# Side-chain edits at the interface of a nanobody and a bacterial CPCC domain protein

The starting design is a 124-residue nanobody (VHH) that rests all three of its CDR loops on a bacterial cysteine-rich CPCC domain-containing protein.

Target sequence: MKEHNCRVCGLDIEDKPWGEDEKCPTYEVCLCCGVEFGNEDYTIESTKEYRKQWIKKGCLWFNSKKKPENWNFEEQMLDIPVEYK

Starting design: QWQLVESGGGLVQAGGSLRLSCTASGRSFLINSAGWYRQTAGNEREWVAYIRFLGSADYADSVKGRFTISRDNAKNTVYLQMNSLKPEDTAVYYCAAKVVVSITRGTARLEDSWGQGTPVTVSS

Predicted complex (target, then binder):
């Protein structure tokens, strides 16, 4: 299955953040959690550590103006790729 | 277009303090990560400090314990608090940042950008 969701926060993303083969990160930044694809989400361990810190900081959106009005944290977490939960 | 604008430099006595600011101006593009570098005449730029989006920071050994990098995302600004200044801290200080330049659904594209520099002079 090809990833369209942020490994950290589950946000649905227009372009695949790790490319067609999940090996070629875009180095773009998730508008929700602020992770740079190819950096903090490189391993399962680094992904979970970044998520822990993001939650500790209050799950703030990197671009708060793009946060949906009805955003639901728990619902979005369901969309995290299973390997990275 | 945008540019990084440094401010807060100047002349200060040894032992004093200064606070440098770096703001991405022009549009509401955000700073993802940023750092401070400094340069004296005839030398290459020296890294000073770096801060990531979630606030984790790293420092050069020469400034640890004296300098603090911080950020205010609401103001799109990064700061360098410089305490216990020494004459060897005299330099032109440059801000460098990864700045959002475009947004698609769910992501932002980044570019590296540099400010023009702000001079700091620490007199003995």

All structures and binding effects are computed, and none has been tested experimentally. Residues are numbered sequentially along each chain, without an antibody numbering scheme.

CDR3 runs along the target, with binder R105, G106 and A108 making backbone hydrogen bonds to target E14, L31 and V29, respectively. Binder K98 and R105 form salt bridges with target E36 and D12. Binder L30, N32, F53 and V100 gather around target F62, while binder L54 lies against a target helix.

## F to V at position 53 and L to D at position 54

The binder carrying both CDR2 edits is predicted to fall far short of the starting design, which remains the working design. Originally, F53 contacts target C33, G34 and F62, and L54 contacts target Y50, Q53 and W54. The variant cannot be placed reliably. Losing a ring and bringing charge to an aromatic patch could each be costly.

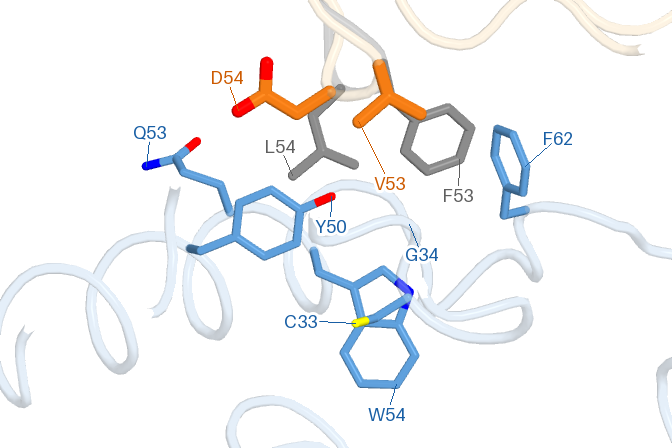
F to V at position 53 and L to D at position 54, overlaid on the earlier pose near target Y50, W54 and F62, with old side chains gray, new ones orange and target residues blue. The close-ups each come from a single predicted structure, whose polar contacts are dashed; the text follows the consensus of the predictions, so the two can differ.

## R to H at position 105

The predicted effect of this edit on binding is about neutral, and R105 stays. Histidine gives up the salt bridge to target D12 but keeps packing and backbone pairing with target E14, which suggests that the bridge contributes little.

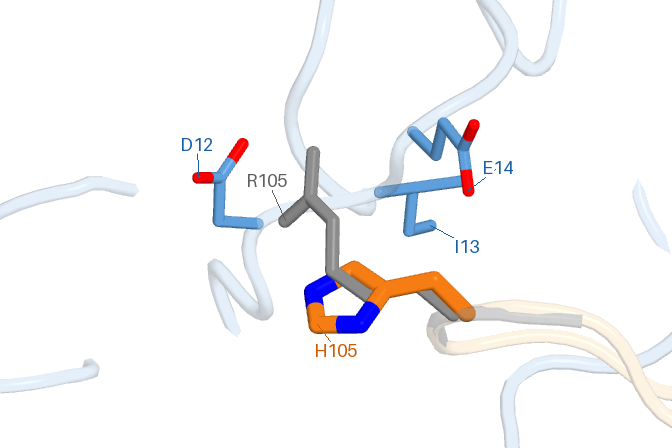
R to H at position 105, beside target D12, I13 and E14.

## F to Y at position 53

Computed binding is essentially unaltered with tyrosine here, and the edit is not adopted. The ring still meets target G34 and F62, though no longer C33, so the added hydroxyl appears to be tolerated.

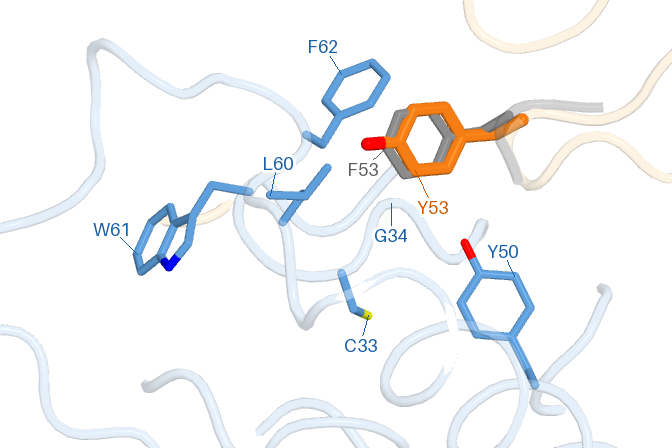
F to Y at position 53, with target C33, G34 and F62.

## N to Q at position 32

Under this CDR1 edit, modeled binding is better, and Q32 enters the working design. Asparagine touches only target F62. Glutamine, a methylene longer, also reaches target V29 and hydrogen-bonds to the backbone of target G34. That reach plausibly outweighs the lost contact between binder I103 and target L31.

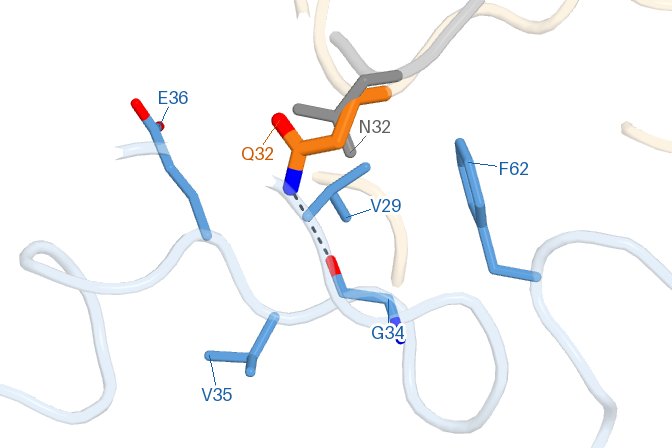
N to Q at position 32, among target V29, G34 and F62.

## T to L at position 107

Predicted affinity after this edit turns out far lower, so T107 remains. Both side chains lie against target I13, E28 and F37, but leucine lacks threonine's hydrogen bond to E28. Either that loss or the extra bulk beside the paired backbone could be responsible.

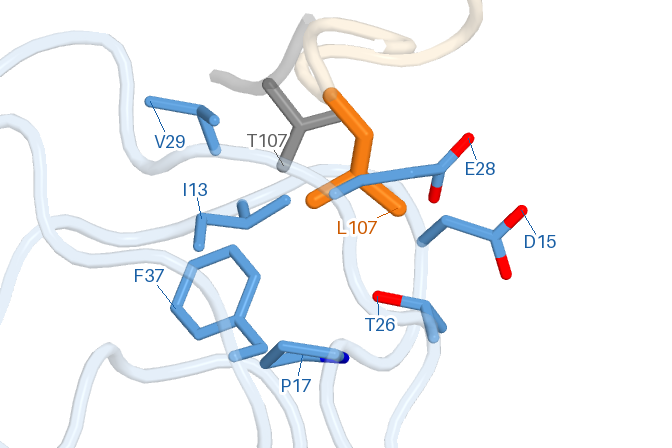
T to L at position 107, facing target I13, E28 and F37.

## F to Y at position 53, alongside Q32

With Q32 present, the binder carrying Y53 is predicted to outperform the working design and replaces it. Tyrosine again keeps contact with target G34 and F62 and leaves C33, while binder R109 now touches target E28. The local contacts do not explain why the same edit fares differently here.

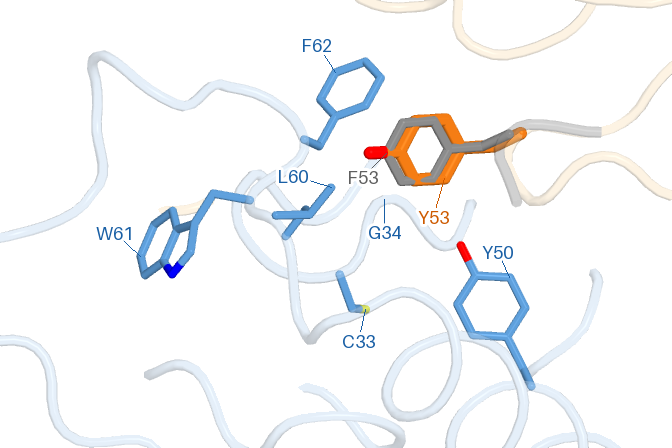
F to Y at position 53, near target C33, G34 and F62.

## A to Y at position 108 and R to H at position 109

The expected effect of this pair on binding is strongly unfavorable, and neither edit is kept. Beforehand, A108 pairs with the backbone of target V29 and R109 touches target E28; afterward, no dependable binding arrangement emerges. A large ring may obstruct the pairing, although the two edits cannot be separated.

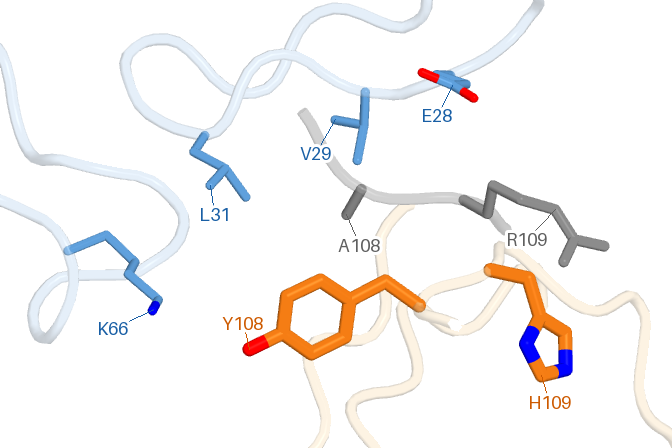
A to Y at position 108 and R to H at position 109, overlaid on the earlier pose near target E28, V29 and L31.

## L to G at position 30

Computed binding is weaker with glycine, so L30 stays. Leucine covers target F62 and N63, whereas glycine holds no lasting contact. Lost nonpolar packing, perhaps with a more flexible CDR1, is the likely cost.

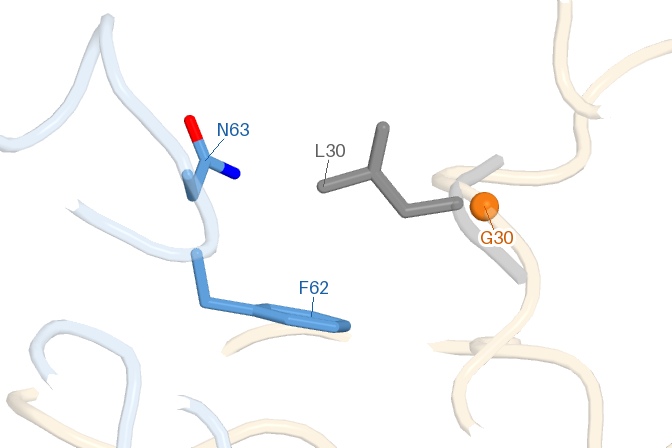
L to G at position 30, beside target F62 and N63.

## R to K at position 105

Under this edit, predicted binding is largely unaffected, and arginine is retained. Lysine still leans on target E14 but loses the backbone bond to it, along with the salt bridge and hydrogen bond to target D12. These polar contacts seem dispensable, perhaps because water can replace them.

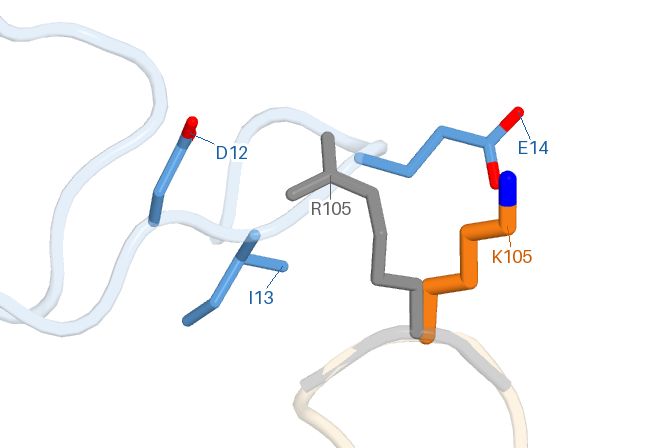
R to K at position 105, with target D12, I13 and E14.

## L to R at position 54 and R to H at position 105

Modeled affinity following these edits is far lower, and both are discarded. In the working design, L54 sits against target Y50, Q53, W54 and K57, and R105 engages target D12 and E14. The variant has no trustworthy placement. Because H105 alone is tolerated in the starting design, suspicion falls on R54, which would bring positive charge to an aromatic patch near target K57.

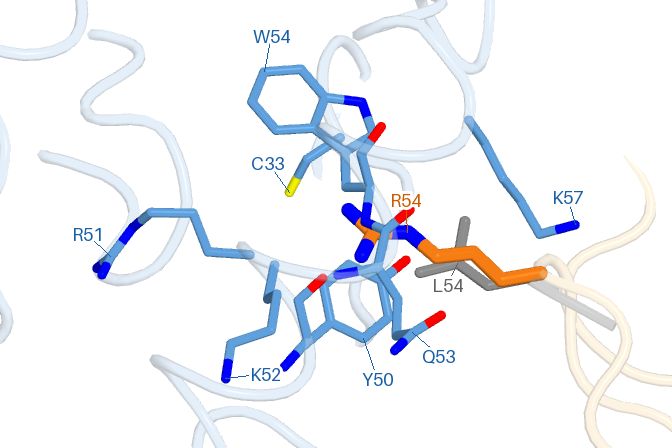
L to R at position 54, overlaid on the earlier pose against target Y50, Q53, W54 and K57.

## A to K at position 108

The binder carrying lysine here is predicted to underperform the working design by a wide margin and is set aside. Alanine bonds to target V29 through its backbone, while the variant's position on the target is uncertain. A long, charged side chain probably fits poorly beside the nonpolar target residues V29 and L31.

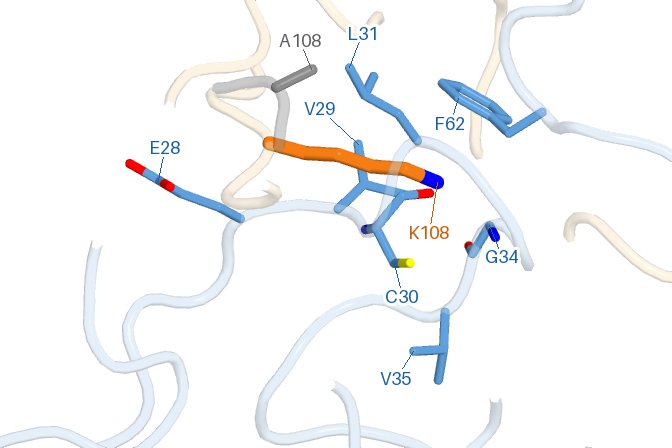
A to K at position 108, overlaid on the earlier pose near target V29, L31 and F62.

## T to A at position 107

The predicted effect of this edit on binding is favorable, and A107 is carried forward. Alanine still touches target E28 but gives up the hydrogen bond to it and the packing with target I13 and F37. Binder R105 gains a backbone hydrogen bond to target E14. Since alanine and leucine both lack the hydroxyl, size is the likelier reason for their opposite outcomes.

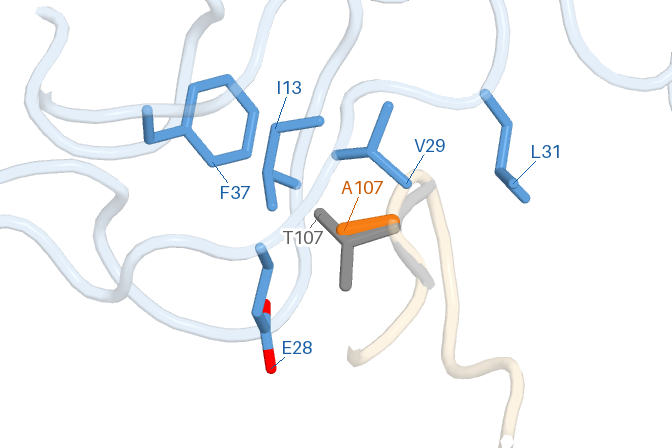
T to A at position 107, facing target I13, E28 and F37.

## A to V at position 108

Computed binding is weaker with valine, and A108 remains. Valine preserves the backbone bond to target V29 and adds packing with target V29 and L31, while binder R109 gains a salt bridge to target D15. However, binder K98 and L110 lose their packing against target E36, suggesting that even modest bulk shifts the loop.

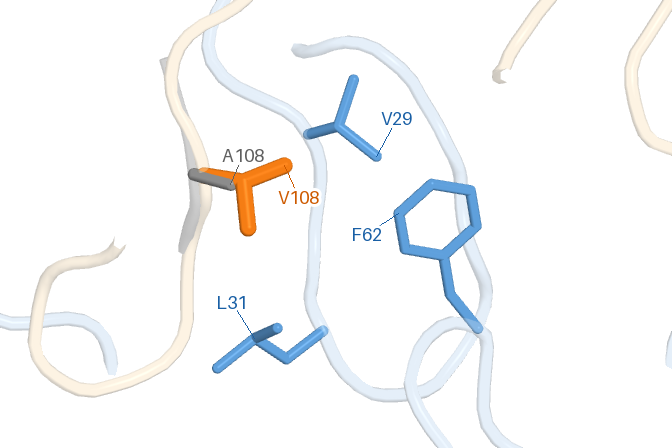
A to V at position 108, with target V29, L31 and F62.

## G to E at position 106

Under this edit, modeled binding is much worse, so glycine stays. Glutamate keeps the backbone bond to target L31, touches target L11 and I13, and hydrogen-bonds to the backbone of target E14, but sits near that residue's negative charge. Binder R105 loses its salt bridge to target D12 and its backbone pairing with E14, and binder I103 leaves target K66. Repulsion and crowding may both contribute.

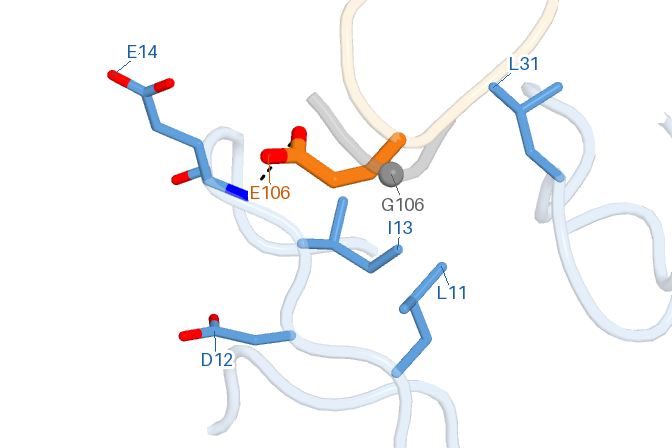
G to E at position 106, among target L11, I13, E14 and L31.

## I to K at position 31

Predicted affinity after this edit turns out far lower, and I31 is retained. Isoleucine only grazes target F62, whereas lysine lies against it and hydrogen-bonds to its backbone. The gain apparently displaces its CDR1 neighbors: binder L30 leaves target F62 and N63, and binder Q32 loses its bond to target G34.

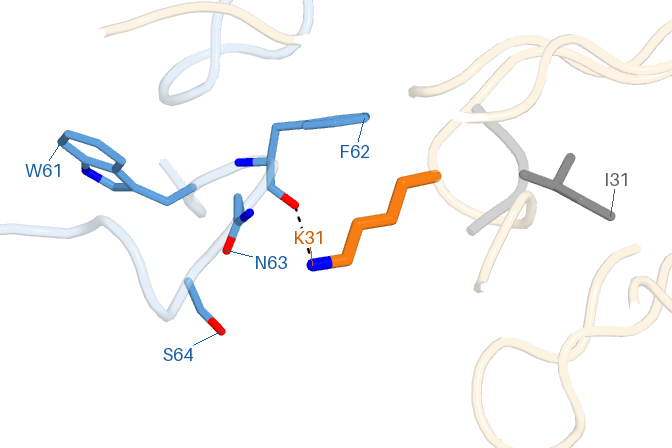
I to K at position 31, with the old binder overlaid on the new pose near target W61, F62 and N63.

## V to F at position 100

The binder carrying phenylalanine here is expected to bind less well than the working design and is not adopted. Valine rests on target F62, but the larger ring finds no stable contact, possibly for lack of room. Binder L110 also leaves target E36, and new contacts from binder I103 and T104 to target L31 and E14 evidently do not compensate.

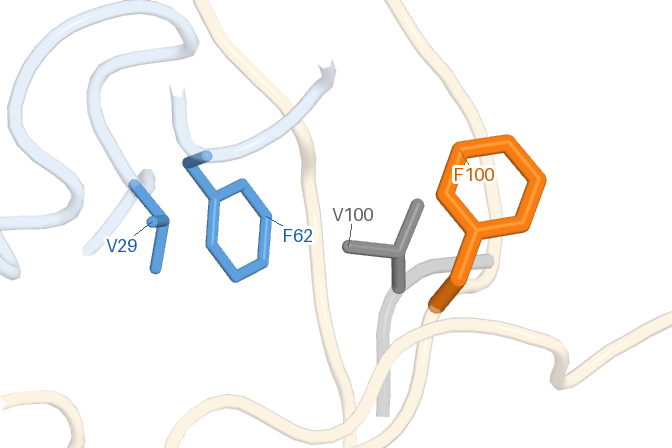
V to F at position 100, near target V29 and F62.

## I to L at position 103

The modeled effect of this edit on binding is negligible, leaving the working design unchanged. Isoleucine touches target K66 and leucine touches target L31 instead, in what looks like an even trade.

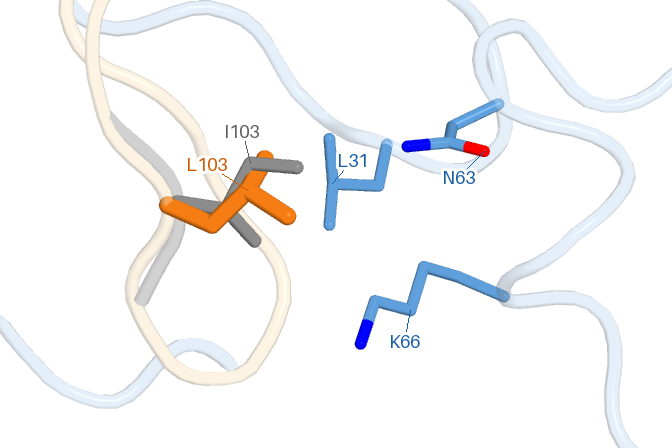
I to L at position 103, with target L31, N63 and K66.

## V to A at position 100 and I to Y at position 103

Computed binding is tighter with this pair, and both edits join the working design. A100 keeps valine's contact with target F62. Y103 exchanges target K66 for packing against target L31 and a hydrogen bond to target N63. Elsewhere, binder T104 meets target E14, and binder R27 approaches the like-charged target K65. Tyrosine's ring and hydroxyl may suit this mixed surface, but neither edit can be credited alone.

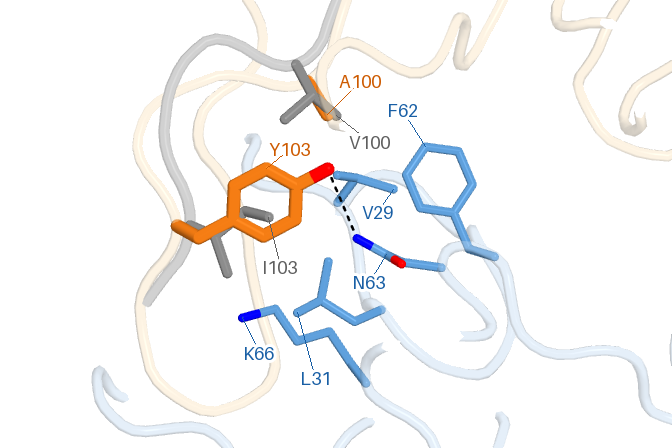
V to A at position 100 and I to Y at position 103, among target L31, F62, N63 and K66.

## T to K at position 104

Predicted affinity following this edit is about unchanged, and T104 stays. Lysine keeps threonine's contact with target E14 and adds salt bridges to target D15 and E28. The cost of desolvating and ordering a flexible, charged side chain may cancel their benefit.

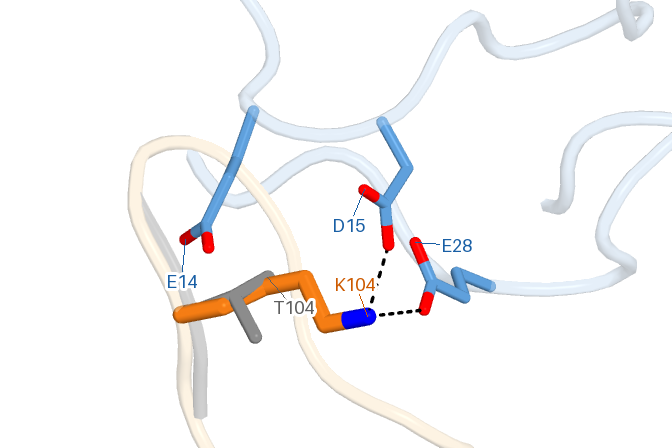
T to K at position 104, beside target E14, D15 and E28.

## The final design and what the target favors

The best design carries N to Q at position 32, F to Y at position 53, V to A at position 100, I to Y at position 103 and T to A at position 107. It is predicted to bind far better than the starting design, with a confidently modeled interface.

Final design: QWQLVESGGGLVQAGGSLRLSCTASGRSFLIQSAGWYRQTAGNEREWVAYIRYLGSADYADSVKGRFTISRDNAKNTVYLQMNSLKPEDTAVYYCAAKVAVSYTRGAARLEDSWGQGTPVTVSS

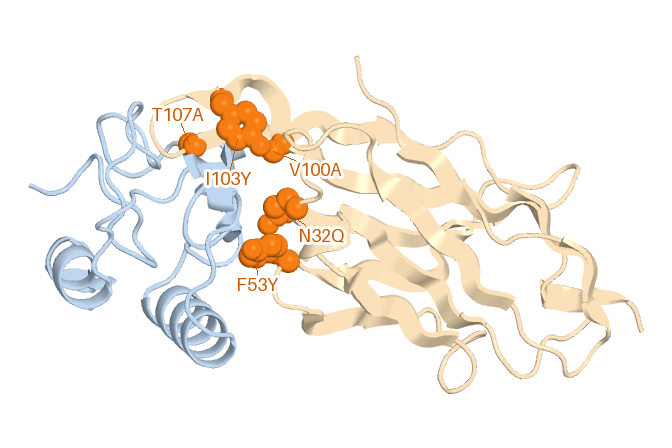
The whole final complex, with the target pale blue, the binder pale orange and the side chains that differ from the start as orange spheres.

The predictions favor a binder that surrounds target F62 with leucine at position 30, glutamine at 32, an aromatic ring at 53 (tyrosine when Q32 is present) and a compact side chain at 100. Alanine at 100 is favored together with tyrosine at 103. Leucine at 54 suits the target helix, and both variants with charge there fare badly, although each carries another edit.

Along CDR3, the predictions favor glycine, alanine and alanine at positions 106 to 108, probably because small residues let the backbone lie close to target V29 and L31. Binder K98 and L110 flank this stretch at target E36, though neither is varied. Positions 104 and 105 tolerate the edits tried, and salt bridges gained or lost there matter little. The changes to avoid are added bulk or charge at positions 106 to 108, phenylalanine at 100, glycine at 30 and lysine at 31, even where the new side chain makes contacts of its own.